Q: What is the target?

A: It is a DUF2007 domain-containing protein from an unclassified Massilia. The site spans helices and loops, mixing acidic and hydrophobic side chains.

Q: The target sequence is: MTFLTSQQAYLAMFAFLEEEFKLTGSDEIGSLLGGMSLLANGDPVDLAVIEQWNLAVQVALTGEVDANFRILSADSEPSK

The starting minibinder, whose residues are the ones mutated, is: SMVQLRRLLYHMKSLRRRLEERATTMAEAKAYERRFERSKGVAEELMREMGVTSEEHEEIVADFAIAVKRKKAEVGN

This is the structural model for those sequences.
Amino acid sequence: MTFLTSQQAYLAMFAFLEEEFKLTGSDEIGSLLGGMSLLANGDPVDLAVIEQWNLAVQVALTGEVDANFRILSADSEPSK
Amino acid sequence: SMVQLRRLLYHMKSLRRRLEERATTMAEAKAYERRFERSKGVAEELMREMGVTSEEHEEIVADFAIAVKRKKAEVGN
Repeated sequence: MTFLTSQQAYLAMFAFLEEEFKLTGSDEIGSLLGGMSLLANGDPVDLAVIEQWNLAVQVALTGEVDANFRILSADSEPSK
Repeated sequence: SMVQLRRLLYHMKSLRRRLEERATTMAEAKAYERRFERSKGVAEELMREMGVTSEEHEEIVADFAIAVKRKKAEVGN
């Protein structure tokens, strides 16, 4: 089991989306990467994105994230 | 780099759309405005470092100014 800090997990998500952006050219993925960007000194481009990330980490720690595929499920809802 | 600038411009456009679609209070509108202004400042600094200008950046800034003014008028009543 790989153990990551919250910061390492953030960077892993960035790297994952970076590869997806290269493959698709999606404006929506580009937007996510832009908002997730950090300045050279580590400060965020958009603090609200960091706050959203920290909340997502808390949801994950409580075990409330359900990513399981359900055969009877319809489509996923669009992100906000 | 140009990749970084492009990503930042995408984010700024997304903030305008979210302001228009999701802000329902003055506090929310001002929060989107602050987020946009910070992103704009970063983009301008990056452009200065690269020695470039961007018509797309100018258009995005102008579009946001219109959107935030309209939103504030809508939620301020």

What evidence is there?

A: The complexes are computer models, so structures and binding outcomes alike are predicted, not measured. Each trial is compared with the parent sequence, the best design so far.

Q: The first trial changes arginine 22 to asparagine and serine 39 to asparagine. Arg22 has no steady contact, and Ser39 grazes target Val45. Is this a downgrade?

A: Yes, a predicted downgrade. No reliable pose emerges, and such sparse contacts don't explain why.

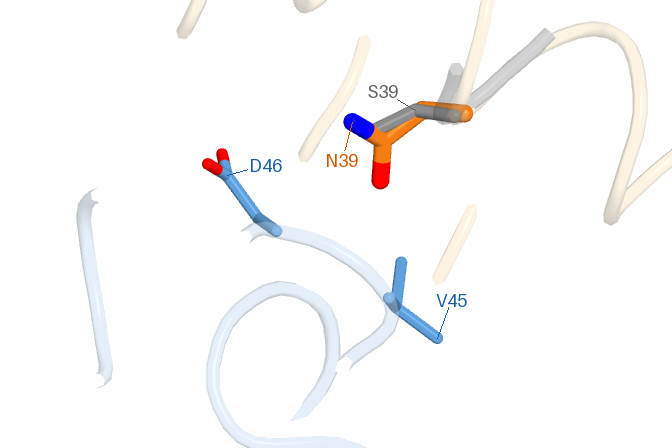
Serine 39 to asparagine near target Val45 and Asp46, with the old side chain gray, the new orange and target residues blue. These views use one predicted model apiece and draw its polar contacts as dashes; a bond that most other predictions lack is treated as absent in the text.

Q: Arg7 touches target Glu18 and Leu33, and Arg35 target Asp46 and Ala48, each forming a salt bridge. Would arginine 7 to lysine with arginine 35 to lysine help or hurt?

A: Hurt, badly, in the prediction, leaving the pose uncertain. Both charges survive, so charge alone seems insufficient.

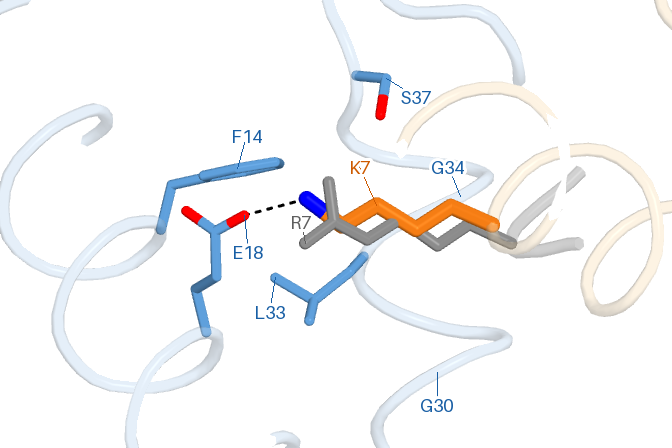
Arginine 7 to lysine near target Glu18 and Leu33.

Q: Does arginine 7 to lysine make a better binder alongside valine 42 to isoleucine? Val42 rests against target Leu39.

A: Yes, a far better predicted binder, and both mutations are kept. Lys7 retains its partners and adds target Phe21, while Ile42 adds target Val45. Binder His11 and Arg38 gain packing on target Ser31 and Leu47, respectively. A fuller fit probably helps, and the previous loss now points toward Lys35.

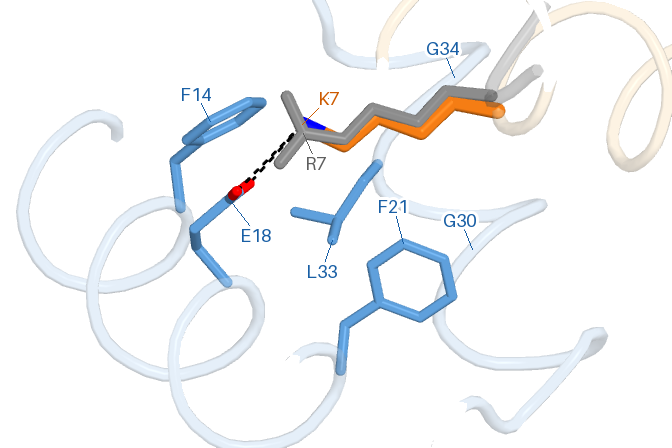
Arginine 7 to lysine near target Glu18, Phe21 and Leu33.

Q: His11 hydrogen-bonds to target Ser31 and Asp46 and lies against Gly34 and Gly35. Is histidine 11 to arginine, with serine 39 to valine beside target Val45, bad news?

A: No, good news: predicted binding rises, and both join the parent sequence. Arg11 forms a salt bridge with target Asp46 and adds a hydrogen bond to Ser31's side chain, while Val39 packs against target Val45. Charge pairing, hydrophobic contact or both could be responsible.

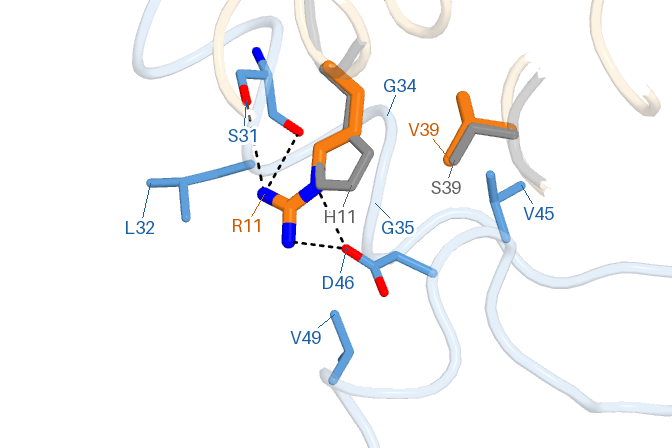
Histidine 11 to arginine and serine 39 to valine near target Ser31, Val45 and Asp46.

Q: Arg6 leans on target Phe21, and Arg11 has that salt bridge. Does arginine 6 to methionine with arginine 11 to glutamine favor binding?

A: It strongly disfavors predicted binding. Met6 only brushes target Phe21, and neutral Gln11 hydrogen-bonds to target Asp46 but not Ser31. The lost charge pairing may contribute.

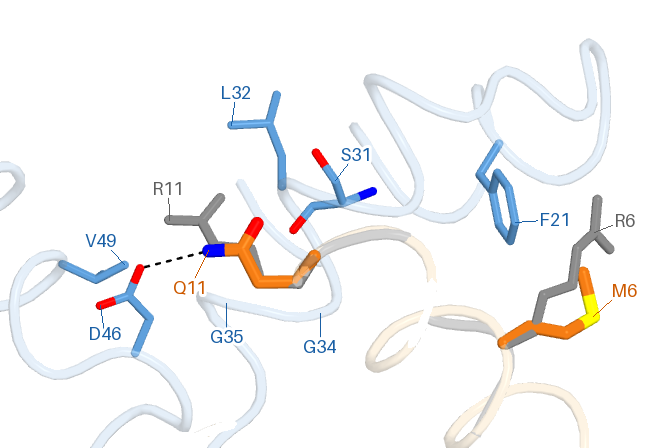
Arginine 11 to glutamine and arginine 6 to methionine near target Phe21, Ser31 and Asp46.

Q: Leu8 sits against target Val45, and Leu15 skims target Asp46. What does leucine 8 to phenylalanine with leucine 15 to alanine do to affinity?

A: It sharply lowers predicted affinity. With no dependable pose, disturbed packing is only a guess.

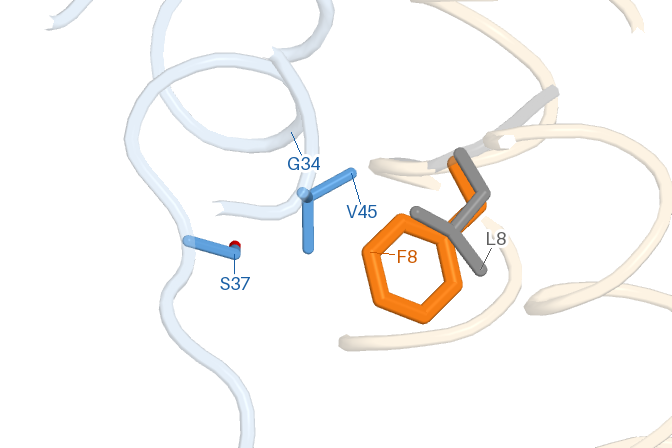
Leucine 8 to phenylalanine near target Gly34, Ser37 and Val45.

Q: At the same positions, is leucine 8 to histidine with leucine 15 to phenylalanine a downgrade?

A: Yes, a large predicted downgrade, again without a trustworthy pose. At least one leucine seems important, but neither is tested alone.

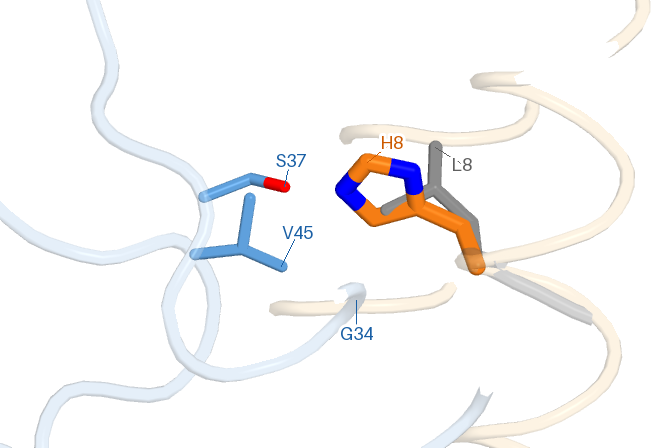
Leucine 8 to histidine, overlaid on the parent pose, near target Gly34, Ser37 and Val45.

Q: Arg35 pairs with target Asp46. Arg38 hydrogen-bonds to the target backbone at Pro44 and Val45 and touches Leu47. Would arginine 35 to proline with arginine 38 to lysine help or hurt?

A: Hurt, severely, by prediction. The new contacts are uncertain, but proline cannot form the salt bridge and may distort the binder's second helix.

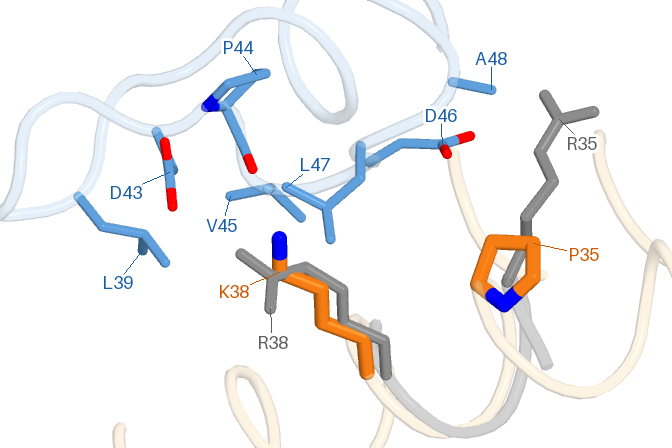
Arginine 38 to lysine and arginine 35 to proline, overlaid on the parent pose, near target Pro44, Val45 and Asp46.

Q: Does arginine 38 to serine, at that backbone contact, with isoleucine 42 to valine make a better binder? Ile42 touches target Leu39 and Val45.

A: No, a far worse predicted binder. Val42 keeps both partners, while Ser38 bonds to target Val45 but loses Pro44 and Leu47, probably for lack of reach.

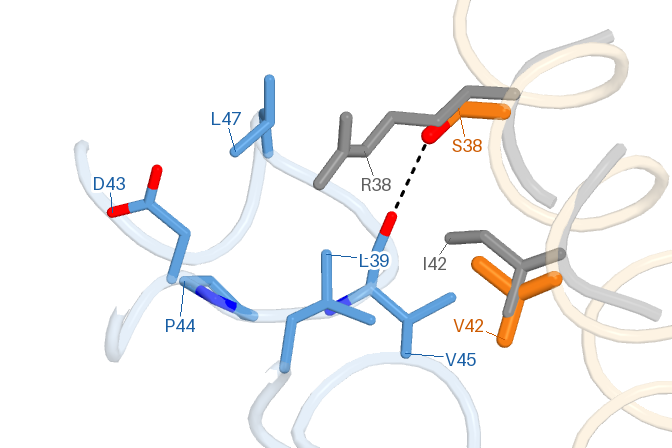
Arginine 38 to serine and isoleucine 42 to valine near target Leu39, Pro44 and Val45.

Q: Tyr10 covers target Phe21, Asp27, Gly30 and Ser31. Is tyrosine 10 to methionine, with arginine 38 to lysine at the target loop, bad news?

A: Yes, predicted binding suffers greatly. Met10 keeps those contacts, but Lys38 bonds only to target Pro44, and binder Arg11 loses its backbone bond to target Ser31. Lysine may be unable to replace arginine's forked hydrogen-bonding tip.

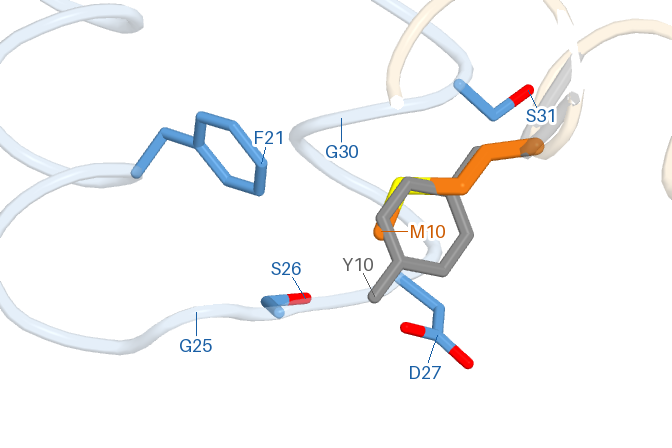
Tyrosine 10 to methionine near target Phe21, Asp27, Gly30 and Ser31.

Q: Arg11 links target Ser31 and Asp46, while Ser14 grazes target Glu28 and Ser31. Does arginine 11 to methionine with serine 14 to alanine favor binding?

A: It heavily disfavors modelled binding. Met11 packs in the same place without polar bonds, Ala14 brushes only target Ser31, and binder Arg35 loses packing on target Asp46. Filling the space is apparently not enough.

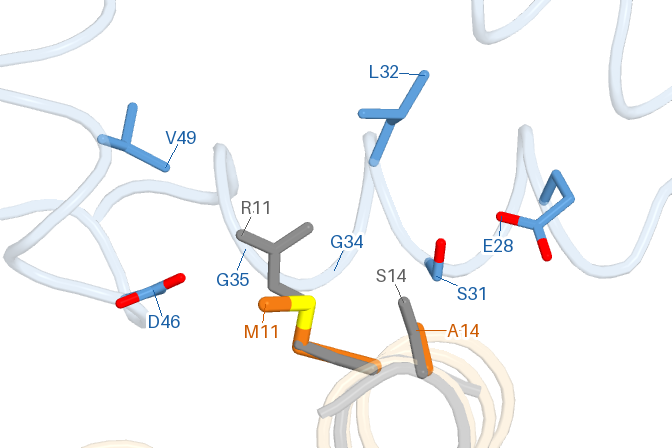
Arginine 11 to methionine and serine 14 to alanine near target Glu28, Ser31 and Asp46.

Q: Arg18 just reaches target Ser31, and Arg35 contacts target Asp46 and Ala48. What does arginine 18 to glutamine with arginine 35 to glutamine do to affinity?

A: It lowers expected affinity steeply. The pose is unresolved, though losing Arg35's salt bridge is a plausible cause.

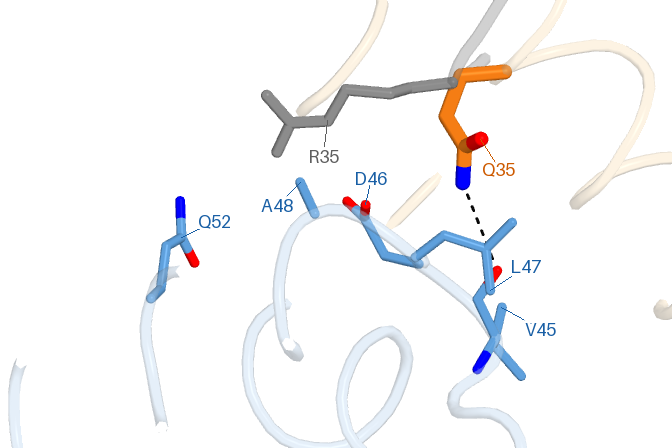
Arginine 35 to glutamine near target Asp46 and Ala48.

Q: Back beside target Ser31 and Asp46, is arginine 11 to histidine with serine 14 to asparagine a downgrade?

A: Yes, a computed downgrade. Asn14 packs against target Ser31, but His11 offers target Asp46 only a hydrogen bond, and binder Arg38 loses target Leu47. Again the salt bridge seems valuable.

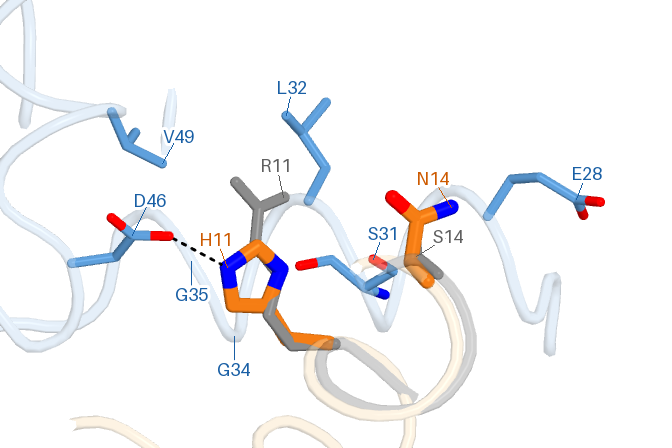
Arginine 11 to histidine and serine 14 to asparagine near target Ser31 and Asp46.

Q: Lys7 pairs with target Glu18, and Arg35 with target Asp46. Would lysine 7 to tyrosine with arginine 35 to phenylalanine help or hurt?

A: Hurt, by a wide predicted margin. No convincing pose appears, perhaps because neither aromatic ring can balance an acid's charge.

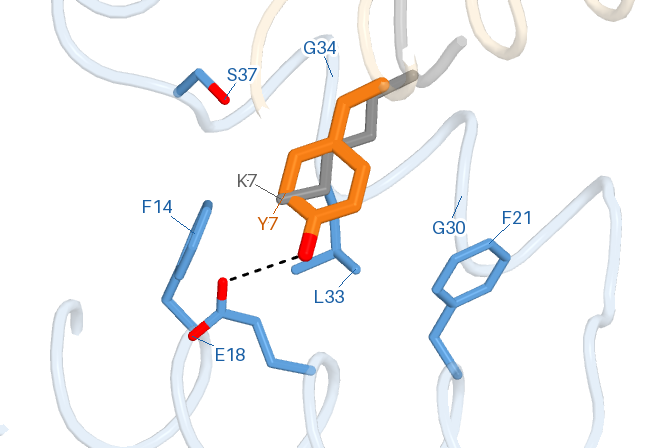
Lysine 7 to tyrosine near target Glu18, Phe21 and Leu33.

Q: Does tyrosine 10 to leucine with alanine 31 to glutamate make a better binder? Tyr10 covers the patch around target Phe21, and Ala31 has no lasting contact.

A: Yes, it is predicted to, and both mutations carry forward. Leu10 touches the same residues and binder Glu31 has no steady partner, so contacts don't explain the gain.

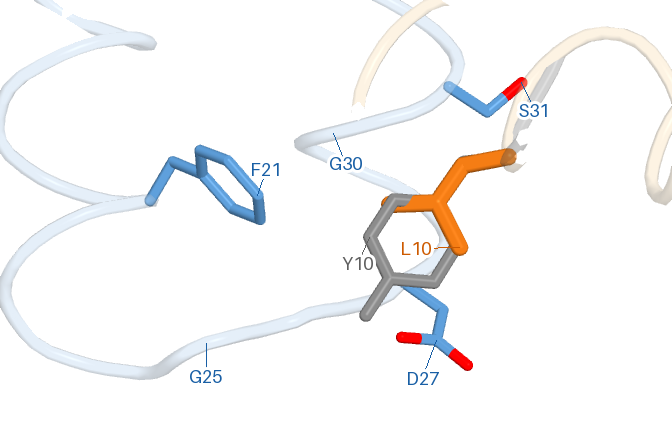
Tyrosine 10 to leucine near target Phe21, Asp27, Gly30 and Ser31.

Q: Leu10's patch includes target Asp27, while binder Glu20 has no stable contact. Is leucine 10 to lysine with glutamate 20 to lysine bad news?

A: Yes, modelled binding suffers, although Lys10 keeps the packing and adds a salt bridge to target Asp27. Partly burying a charge may cost more than it returns, or Lys20 may act indirectly.

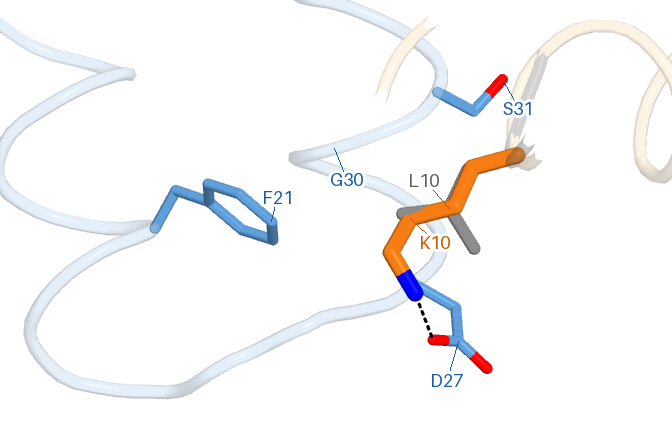
Leucine 10 to lysine near target Phe21 and Asp27.

Q: Arg34 skims target Leu47, and Val39 rests on target Val45. Does arginine 34 to glutamate with valine 39 to alanine favor or disfavor binding?

A: Neither, in the prediction, so the parent sequence stays. Both contacts fade, while binder Arg11 gains target Gly34. These positions seem tolerant, though the effects could cancel.

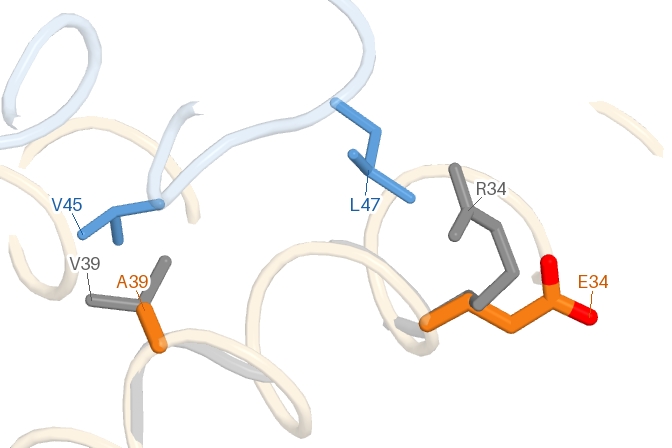
Valine 39 to alanine and arginine 34 to glutamate near target Val45 and Leu47.

Q: Binder Glu28 has no steady partner, while Arg38 holds the target loop. What does glutamate 28 to methionine with arginine 38 to methionine do to affinity?

A: It lowers predicted affinity. Met28 stays unengaged, and Met38 merely brushes target Leu39 and Val45. The lost backbone hydrogen bonds probably matter.

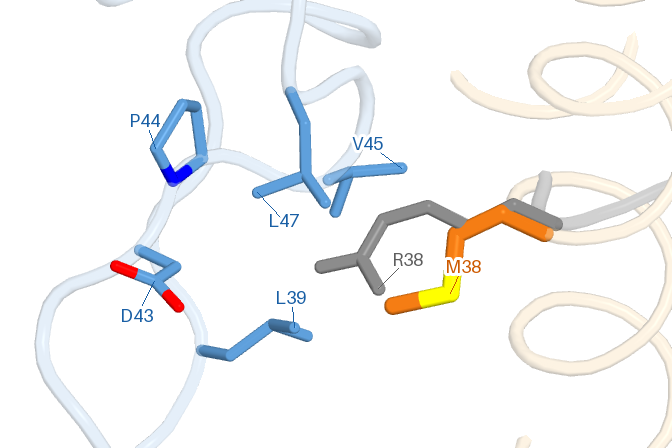
Arginine 38 to methionine near target Leu39, Pro44 and Val45.

Q: Which design is best overall?

A: The one carrying Lys7, Leu10, Arg11, Glu31, Val39 and Ile42. It has a confidently modelled interface and is predicted to bind far better than the start: SMVQLRKLLLRMKSLRRRLEERATTMAEAKEYERRFERVKGIAEELMREMGVTSEEHEEIVADFAIAVKRKKAEVGN

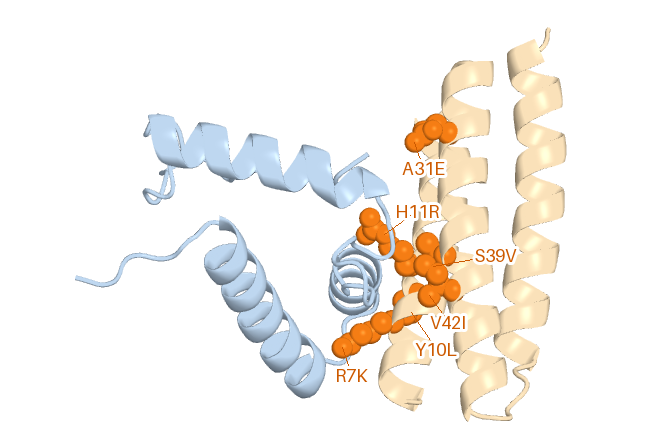
The final complex, with the target pale blue, the binder pale orange and mutated side chains as orange spheres.

Q: What does this target want from a binder?

A: The predictions favor well-placed positive charges: Lys7 for target Glu18, and Arg11 and Arg35 for target Asp46, with binder Arg6 and Arg17 also pairing with target Asp27 and Glu28. They favor Arg38 for bonding to the target backbone at Pro44 and Val45. Aliphatic side chains complete the fit, with Leu10 by target Phe21, and Leu8, Val39 and Ile42 around target Val45.

They argue against replacing the binder's arginines at 11, 35 and 38, changing Leu8 and Leu15 together, or putting lysine at 10 just to gain a salt bridge. Because the mutations come in pairs, these single-position preferences remain inferences.